The target is the UPF0179 protein Cmaq_1008, from Thermoproteaceae.

Target sequence: MVTVTLISKPQARVGGNFRVIKIPEECYRCKLYGICMGRLRPGRAYRITEVRPLKYPSPYKCLLNGDEMVPVVVEEENLILPIKLPYIIEGSITSFDKSWCICHPCPSEEALPSRVKIIKVIDRRQCGSGWFFLVEAKPLD

Starting minibinder sequence: MPSSKLEILKIFYFNDDGRTYIYIYFRYDGKTAIVEIIDDDKLDFYTSKISDELADLVKKEWRKYLR

Predicted starting complex, target first:
Amino acid sequence: MVTVTLISKPQARVGGNFRVIKIPEECYRCKLYGICMGRLRPGRAYRITEVRPLKYPSPYKCLLNGDEMVPVVVEEENLILPIKLPYIIEGSITSFDKSWCICHPCPSEEALPSRVKIIKVIDRRQCGSGWFFLVEAKPLD
Amino acid sequence: MPSSKLEILKIFYFNDDGRTYIYIYFRYDGKTAIVEIIDDDKLDFYTSKISDELADLVKKEWRKYLR
Repeated sequence: MVTVTLISKPQARVGGNFRVIKIPEECYRCKLYGICMGRLRPGRAYRITEVRPLKYPSPYKCLLNGDEMVPVVVEEENLILPIKLPYIIEGSITSFDKSWCICHPCPSEEALPSRVKIIKVIDRRQCGSGWFFLVEAKPLD
Repeated sequence: MPSSKLEILKIFYFNDDGRTYIYIYFRYDGKTAIVEIIDDDKLDFYTSKISDELADLVKKEWRKYLR
């Protein structure tokens, strides 16, 4: 998924990667929330694909550190997820069941998708008396 | 310094000129702060009020939040 957010100027680099574990409390009262942290889903990982610097010094300042904030385009990274189904087809779309996370560590509950596209089957591993697939998956939500 | 008082909020990293820059946003005992880690070996204090002990705790704990 592609979106635009704000990043501190020293960090506004194409190829930069980041993850918000928990939105800082200060950000909820920040005037920039809706165009900054509010554009991101906690627990998901993002990669900067484009930096869109303003023509003049940015009026946007971060409440956390006073940094000038710069608009960037980000792409959401795929997830590594356990899928406990009898078979799986790369390129297919499936509903994700969070009960499968007993088989393999999952992203935080806030980051878990309802539906995913299977990008790559990484491995097939044992879980209890059955098996699961470890996959790279694109979250659809 | 108990790790139970540490809360990692945001992890940012990029590679530039063969070096890896990592920025860790965290809260410890109610105070929000940021450290810069360069090439896993160096610490640069983005906020000047962090003790060396706290910075070392952050450096030790932050990788647990990658999944």

Every structure and every effect on binding described here is a computational prediction, not a measurement.

## Mutant 1: Phe12Leu and Phe14Leu

Two aromatic residues on the binder's first strand become leucines. Phe12 lies against target Gln11, Gly16, Phe18 and Ile48, and Phe14 against target Arg13. The pair of changes strengthens predicted binding over the starting design, and this mutant becomes the current lead.

Leu12 meets target Ile7, Gln11 and Phe18, while Leu14 touches both Gln11 and Arg13. Leucine may fit this surface more easily at one or both positions, but neither change can take the credit alone.

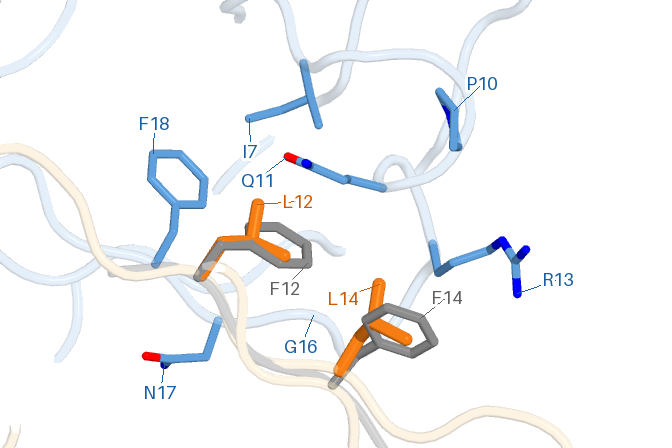
Phe12Leu and Phe14Leu, with old side chains in gray, new ones in orange, and target residues including Ile7, Gln11, Arg13 and Phe18 in blue. Dashes in these pictures mark polar contacts in a single prediction; only those that persist from model to model count as bonds in the text.

## Mutant 2: Leu9Glu and Asp16Leu

On the same strand, Leu9 makes backbone hydrogen bonds with target Ile21 and Lys22 and rests against Lys22 and Pro24. Binder Asp16 forms a salt bridge with target Arg13. I'd call this pair a heavy loser for predicted binding.

Glu9 keeps the same partners, while Leu16 touches Arg13 without pairing with its charge. The cost could come from the lost salt bridge, a carboxylate against nonpolar proline, or both.

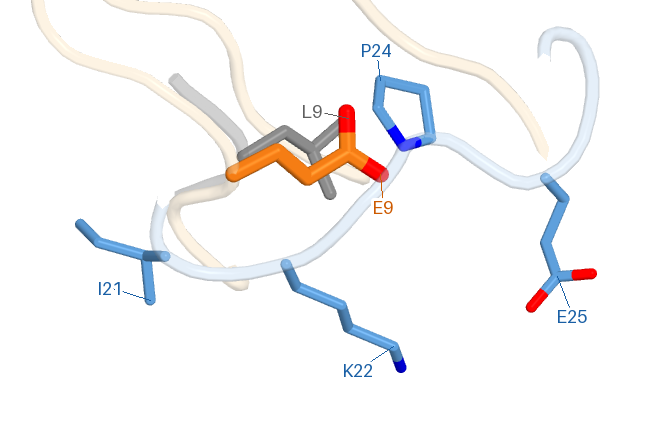
Leu9Glu beside target Ile21, Lys22, Pro24 and Glu25.

## Mutant 3: Tyr23Leu and Leu66Asp

Tyr23, on the binder's second strand, leans on target Gln11, and Leu66, in its helix, grazes target Arg19. So, this mutant versus the current lead: the mutant is predicted to bind more weakly.

Leu23 still reaches Gln11, and Asp66 gains a salt bridge with Arg19, but binder Leu12, Tyr25 and Tyr46 each lose some packing. The new charge pair may be too little to make up for removing the ring.

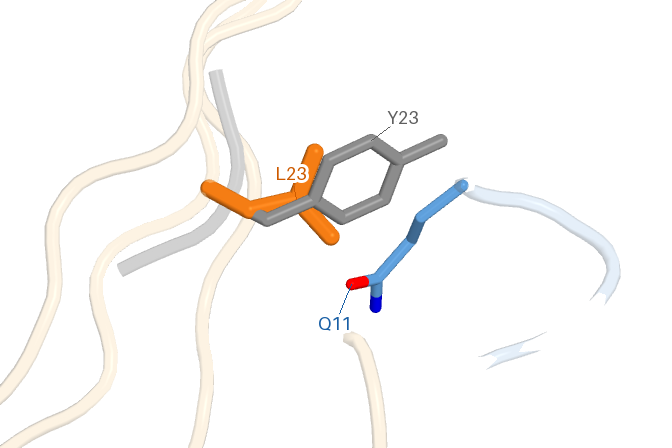
Tyr23Leu next to target Gln11.

## Mutant 4: Leu9Phe

An aromatic ring replaces the binder leucine that rests on target Lys22 and Pro24. The Leu9Phe mutant shows poorer predicted binding.

Phe9 keeps those contacts and adds target Leu64. Meanwhile, binder Tyr25 stops packing against target Gln11 and Leu64, and binder Lys10 leaves target Val20. The larger ring seems to gain its contact at its neighbours' expense.

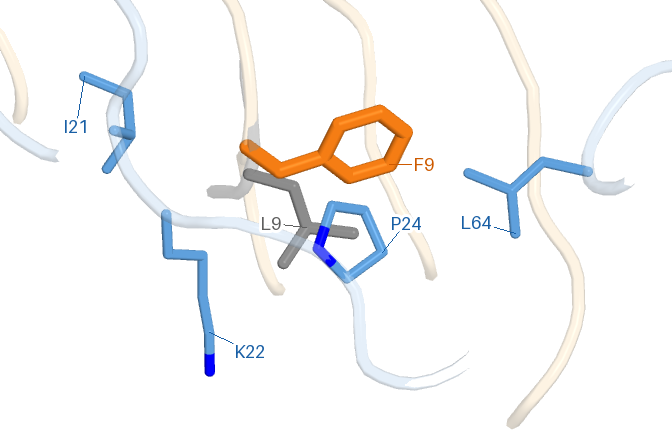
Leu9Phe among target Ile21, Lys22, Pro24 and Leu64.

## Mutant 5: Thr32Tyr

Thr32, on the binder's third strand, hydrogen-bonds to target Glu26. With Thr32Tyr, the binder is expected to hold the target less firmly.

Tyr32 retains that bond and spreads across target Pro24, Glu26 and Leu64. However, binder Tyr25 loses its packing, and binder Ile34 parts from target Asn65. Here too, extra bulk probably disturbs an existing fit.

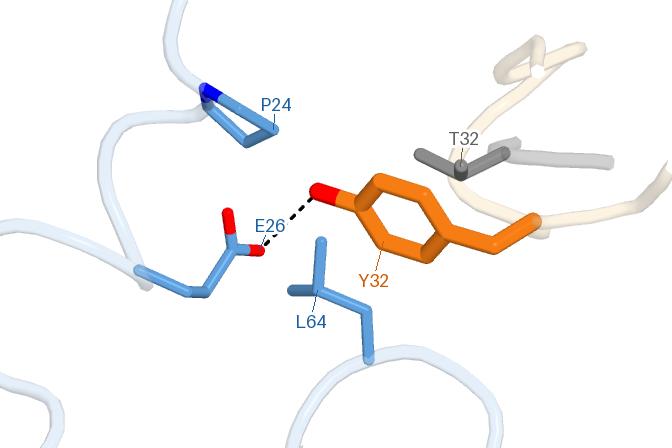
Thr32Tyr with target Pro24, Glu26 and Leu64.

## Mutant 6: Ile8Trp

Ile8, on the binder's first strand, only brushes target Ile21 and Lys22. Putting tryptophan here greatly weakens predicted binding.

Trp8 touches the same residues just as lightly, and binder Thr32 picks up target Leu64. These contacts do not explain the drop, a reminder that a peripheral position is not necessarily free to vary.

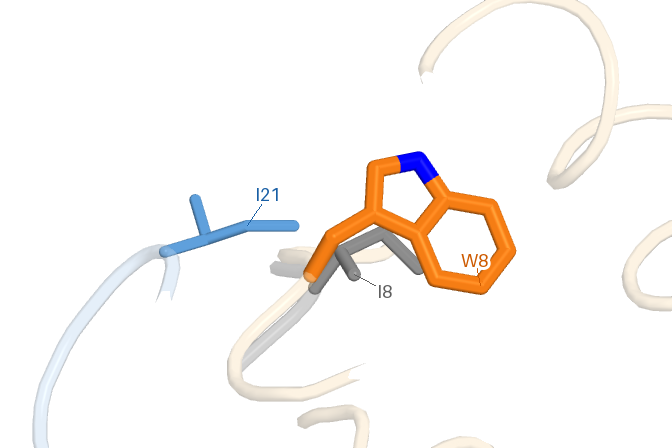
Ile8Trp near target Ile21.

## Mutant 7: Arg27Tyr

In the current lead, Arg27 on the second strand forms a salt bridge with target Glu26. I'd call Arg27Tyr a loser for predicted binding.

Tyr27 finds no lasting partner on the target. A neutral ring cannot replace arginine's attraction to a carboxylate, which is the likely cost.

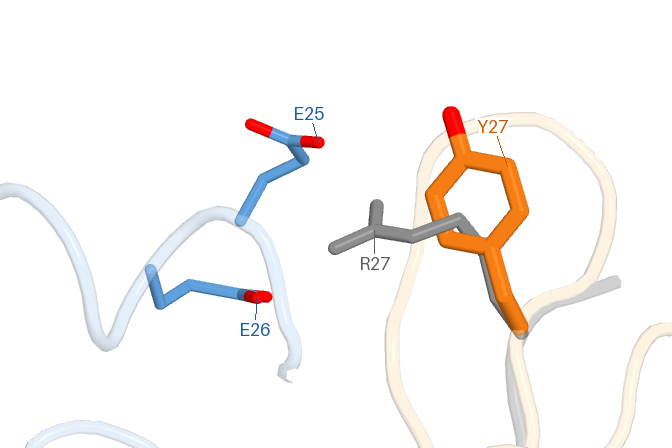
Arg27Tyr with target Glu25 and Glu26.

## Mutant 8: Leu9Phe and Tyr25Phe

Binder Leu9 sits on target Lys22 and Pro24. Tyr25, on the second strand, hydrogen-bonds to target Gln11 and lies against Gln11 and Leu64. Set beside the current lead, this double mutant is predicted to bind more weakly.

Phe9 again reaches Leu64, while Phe25, lacking the hydroxyl, loses the hydrogen bond and hardly meets Gln11. Leu9Phe is already unfavourable alone, so the hydroxyl's own worth remains uncertain.

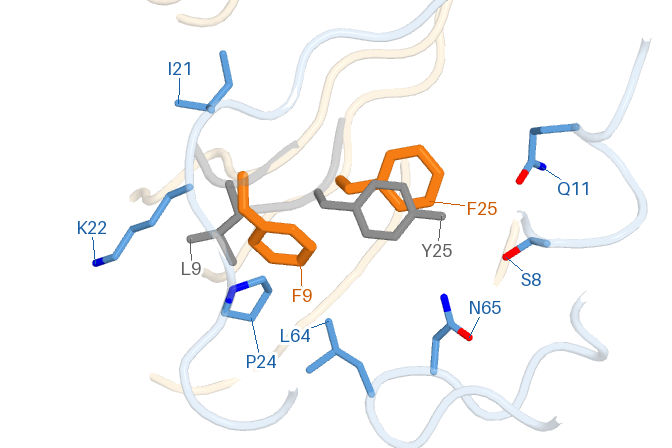
Leu9Phe and Tyr25Phe amid target residues including Gln11, Lys22, Pro24 and Leu64.

## Mutant 9: Leu9Lys

This change puts a positive charge where binder Leu9 meets target Lys22 and Pro24. The mutant shows much poorer predicted binding.

Lys9 preserves the backbone bonds and packing and even adds a salt bridge with target Glu25, though binder Lys10 loses target Val20. The site apparently suits leucine's branched, nonpolar shape better than a long, charged chain.

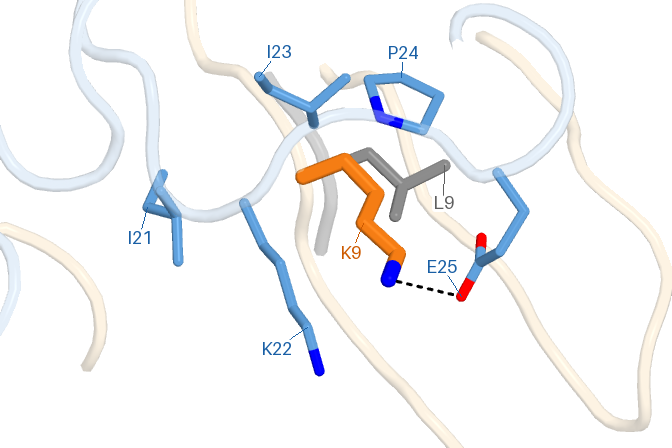
Leu9Lys alongside target Ile21 through Glu25.

## Mutant 10: Leu9Ile and Ile11Met

Both binder residues pair with the target's backbone, Leu9 at Ile21 and Lys22, and Ile11 at Arg19. With Leu9Ile and Ile11Met, the binder is expected to hold the target far less firmly.

The backbone bonds survive and Met11 gains target Ile21, but Ile9 no longer packs against Lys22. Binder Tyr25 loses its packing and Thr32 its bond to target Glu26. Isoleucine branches closer to the backbone than leucine, which may spoil the fit, although methionine could share the blame.

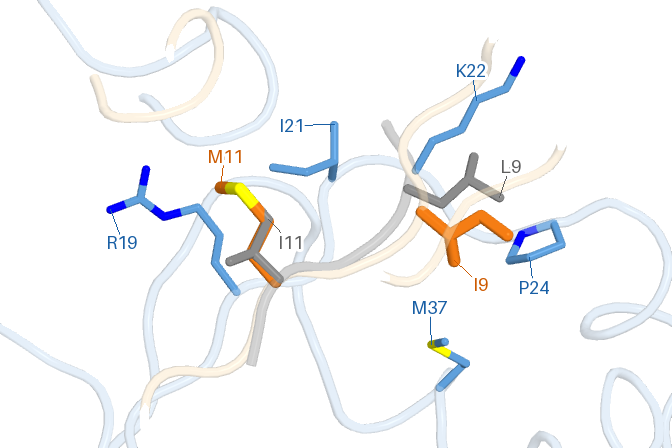
Leu9Ile and Ile11Met with target Arg19, Ile21, Lys22, Pro24 and Met37.

## Mutant 11: Leu12Tyr

Binder Leu12 nestles against target Ile7, Gln11 and Phe18. Changing it to tyrosine leaves predicted binding about as it is, so the current lead keeps leucine.

Tyr12 holds the same partners and adds target Gly16 and a hydrogen bond to the Gln11 backbone. Binder Leu14 and Tyr25 both lose packing against Gln11, so gains and losses may cancel. There appears to be room for a ring here.

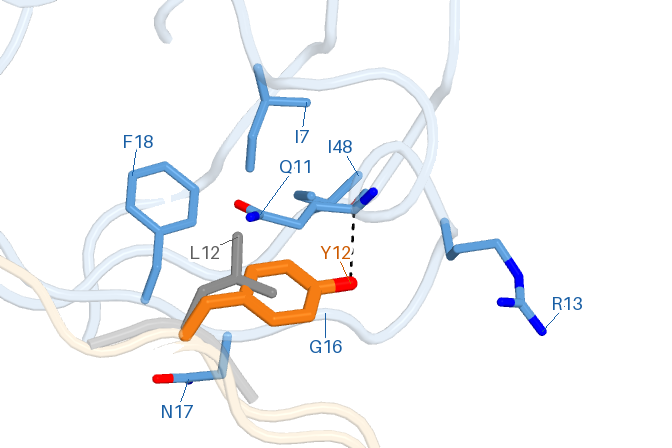
Leu12Tyr among target residues including Ile7, Gln11, Gly16 and Phe18.

## Mutant 12: Leu12Met and Leu14Tyr

Between them, these binder leucines cover target Ile7, Gln11, Arg13 and Phe18. I'd call their replacement by methionine and tyrosine a loss for predicted binding.

Met12 trades target Ile7 for Gly16, and Tyr14 keeps only Arg13, much like the original phenylalanine. This hints that position 14 prefers leucine to a ring, though the change is not tested alone.

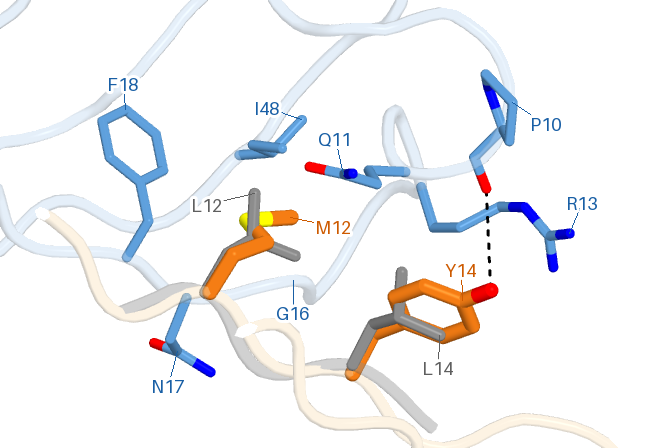
Leu12Met and Leu14Tyr facing target residues including Gln11, Arg13, Gly16 and Phe18.

## Mutant 13: Leu9Asp and Lys10Trp

Binder Leu9 contacts target Lys22 and Pro24, while its strand neighbour Lys10 lies along target Phe18 and Val20. So, against the current lead, this mutant is predicted to bind far more weakly.

Asp9 keeps its backbone bonds but packs only against Pro24. Trp10 touches target Ile7, Phe18 and Met37, giving up Val20. A short, charged residue at position 9 is a plausible culprit, but its effect cannot be separated from tryptophan's.

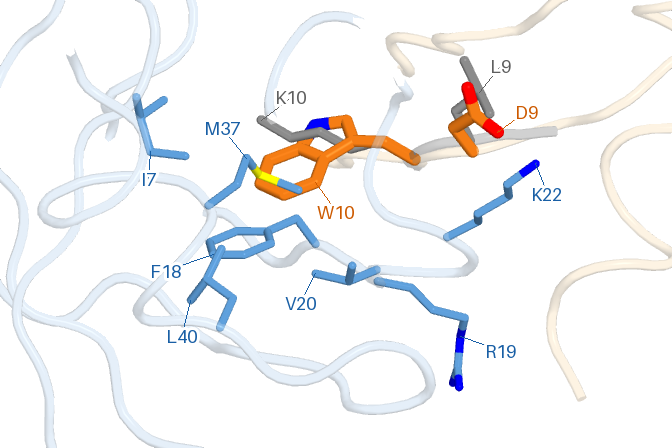
Leu9Asp and Lys10Trp with target residues including Ile7, Phe18, Val20, Lys22 and Met37.

## Mutant 14: Tyr23Met

A flexible chain replaces the binder ring that leans on target Gln11. The Tyr23Met mutant shows much poorer predicted binding.

Met23 still touches Gln11, but binder Lys10, Leu14 and Tyr25 lose their packing against target Val20, Gln11 and Leu64, respectively. The tyrosine may brace the surrounding interface in addition to making its own contact.

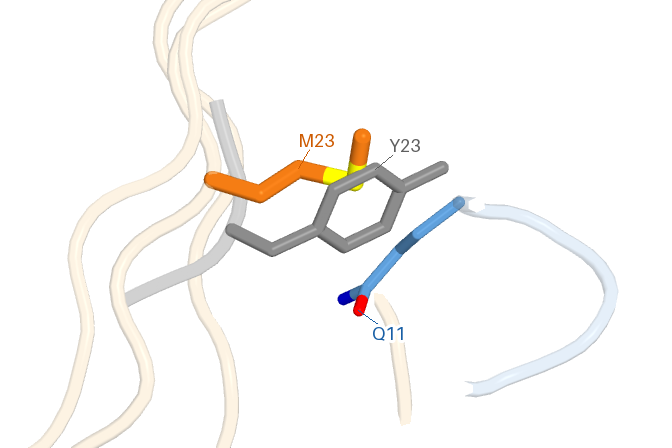
Tyr23Met beside target Gln11.

## Mutant 15: Lys10Arg and Arg27Glu

Binder Lys10 rests on target Phe18 and Val20, and binder Arg27 pairs with target Glu26. With Lys10Arg and Arg27Glu, the binder's predicted hold is far looser.

Arg10 only skims the target, and Glu27 has no stable contact. Lysine's hydrocarbon stem may pack in a way that arginine fails to reproduce despite sharing its charge, and Glu27 may be repelled by target Glu25 and Glu26. Either change could dominate.

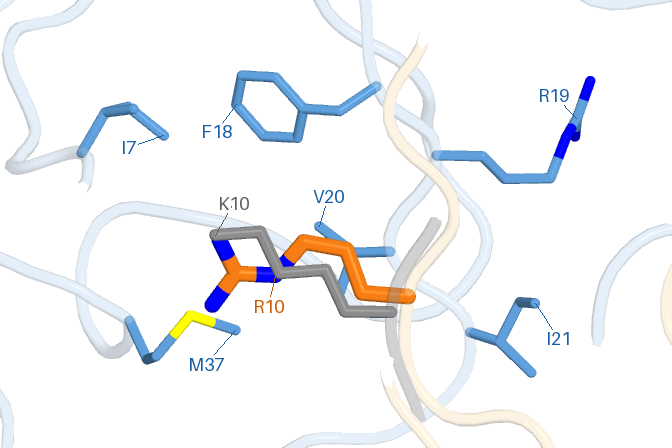
Lys10Arg near target residues including Ile7, Phe18, Val20 and Met37.

## Mutant 16: Ile8Tyr and Tyr25Lys

Binder Ile8 lightly touches target Ile21 and Lys22, while binder Tyr25 spans target Gln11 and Leu64. Together, the two changes sharply weaken predicted binding.

The mutant cannot be placed reliably on the target, so its contacts are unknown. Another large ring at position 8 and the loss of the ring at position 25 are both possible causes.

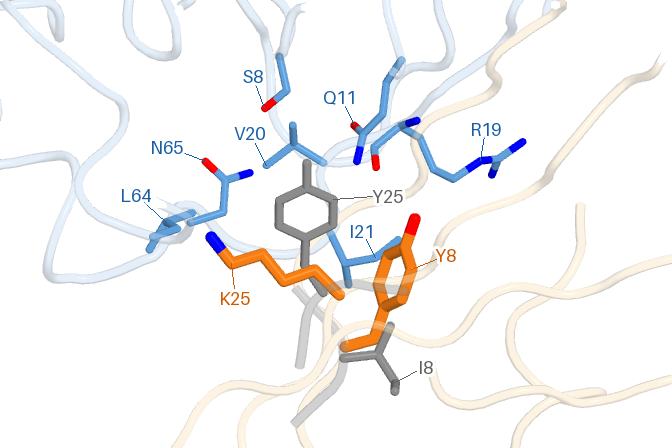
Ile8Tyr and Tyr25Lys, laid onto the current lead's pose, with target residues including Gln11, Ile21 and Leu64.

## Mutant 17: Tyr13Asn

Tyr13, on the binder's first strand, pairs backbone to backbone with target Asn17 and also packs against it. I'd call Tyr13Asn a winner for predicted binding, and it joins Leu12 and Leu14 in the current lead.

Asn13 keeps the backbone pairing and gives up the packing, so the contacts offer no clear reason for the gain. Perhaps a small polar side chain is simply easier to accommodate here.

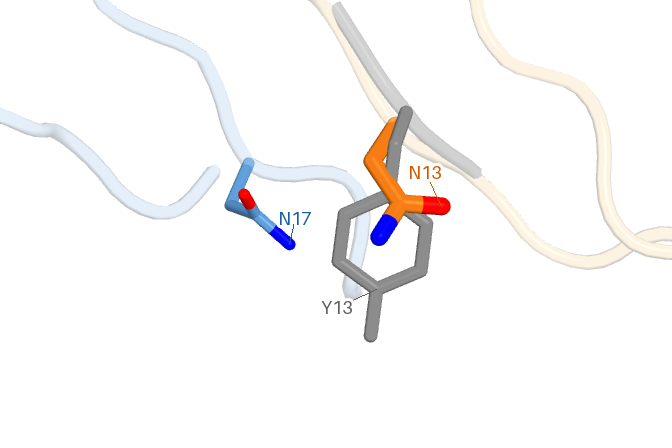
Tyr13Asn next to target Asn17.

## Mutant 18: Asn15His and Tyr46Asp

Asn15, on the binder's first strand, has no persistent target contact. Tyr46, in a binder loop, lies against target Asn65 and Asp67 and hydrogen-bonds to the latter. Compared with the current lead, the mutant is predicted to bind more weakly.

Neither new residue engages the target steadily, and binder Thr47 loses Asn65. Removing the ring and putting a negative charge near Asp67 is the likelier cause, though His15 may contribute.

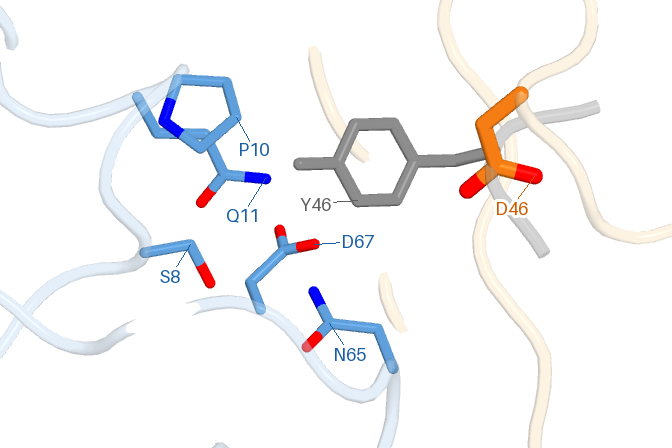
Tyr46Asp with target Ser8, Pro10, Gln11, Asn65 and Asp67.

## What the target wants

The best design overall is mutant 17, which carries Phe12Leu, Tyr13Asn and Phe14Leu. Its interface is confidently modelled, and its predicted binding is far better than that of the starting design.

Final sequence: MPSSKLEILKILNLNDDGRTYIYIYFRYDGKTAIVEIIDDDKLDFYTSKISDELADLVKKEWRKYLR

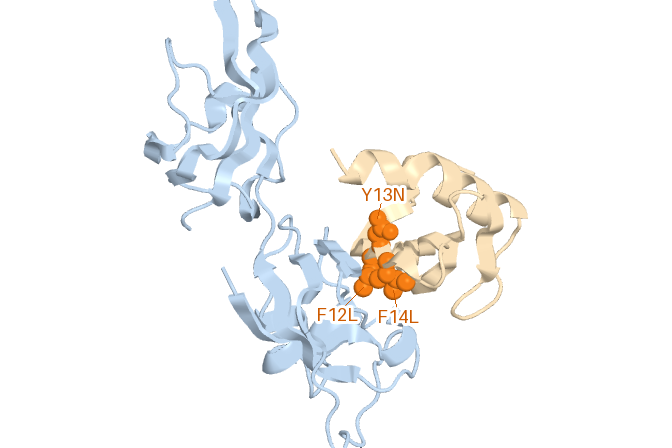
The whole final complex, with the target in pale blue, the binder in pale orange, and side chains that differ from the start as orange spheres.

The predictions favor a binder strand whose positions 9, 11 and 13 pair with the target's backbone between Asn17 and Lys22. Along that strand, they favor leucine at 9 against target Lys22 and Pro24, and asparagine over tyrosine at 13. Leucines at 12 and 14 work well together around target Gln11, with tyrosine about as good at 12. Binder Lys10 over target Phe18 and Val20, and binder Asp16 opposite target Arg13, look worth keeping, although that evidence comes from paired changes.

Beyond this strand, the predictions favor tyrosine at 23 against target Gln11 and compact threonine at 32 beside target Glu26. Arginine fares better than tyrosine at 27, though its salt bridge is not among the final design's contacts. Paired changes also support binder Tyr25 and Tyr46, which combine ring packing with hydrogen bonds to target Gln11 and Asp67, respectively.

The predictions argue against charge at binder position 9, large rings at 8, 9 or 32, and probably acidic residues at 27 or 46. Above all, they favor preserving the packing around target Gln11, Val20 and Leu64, since an extra contact or salt bridge often fails to repay disturbing it.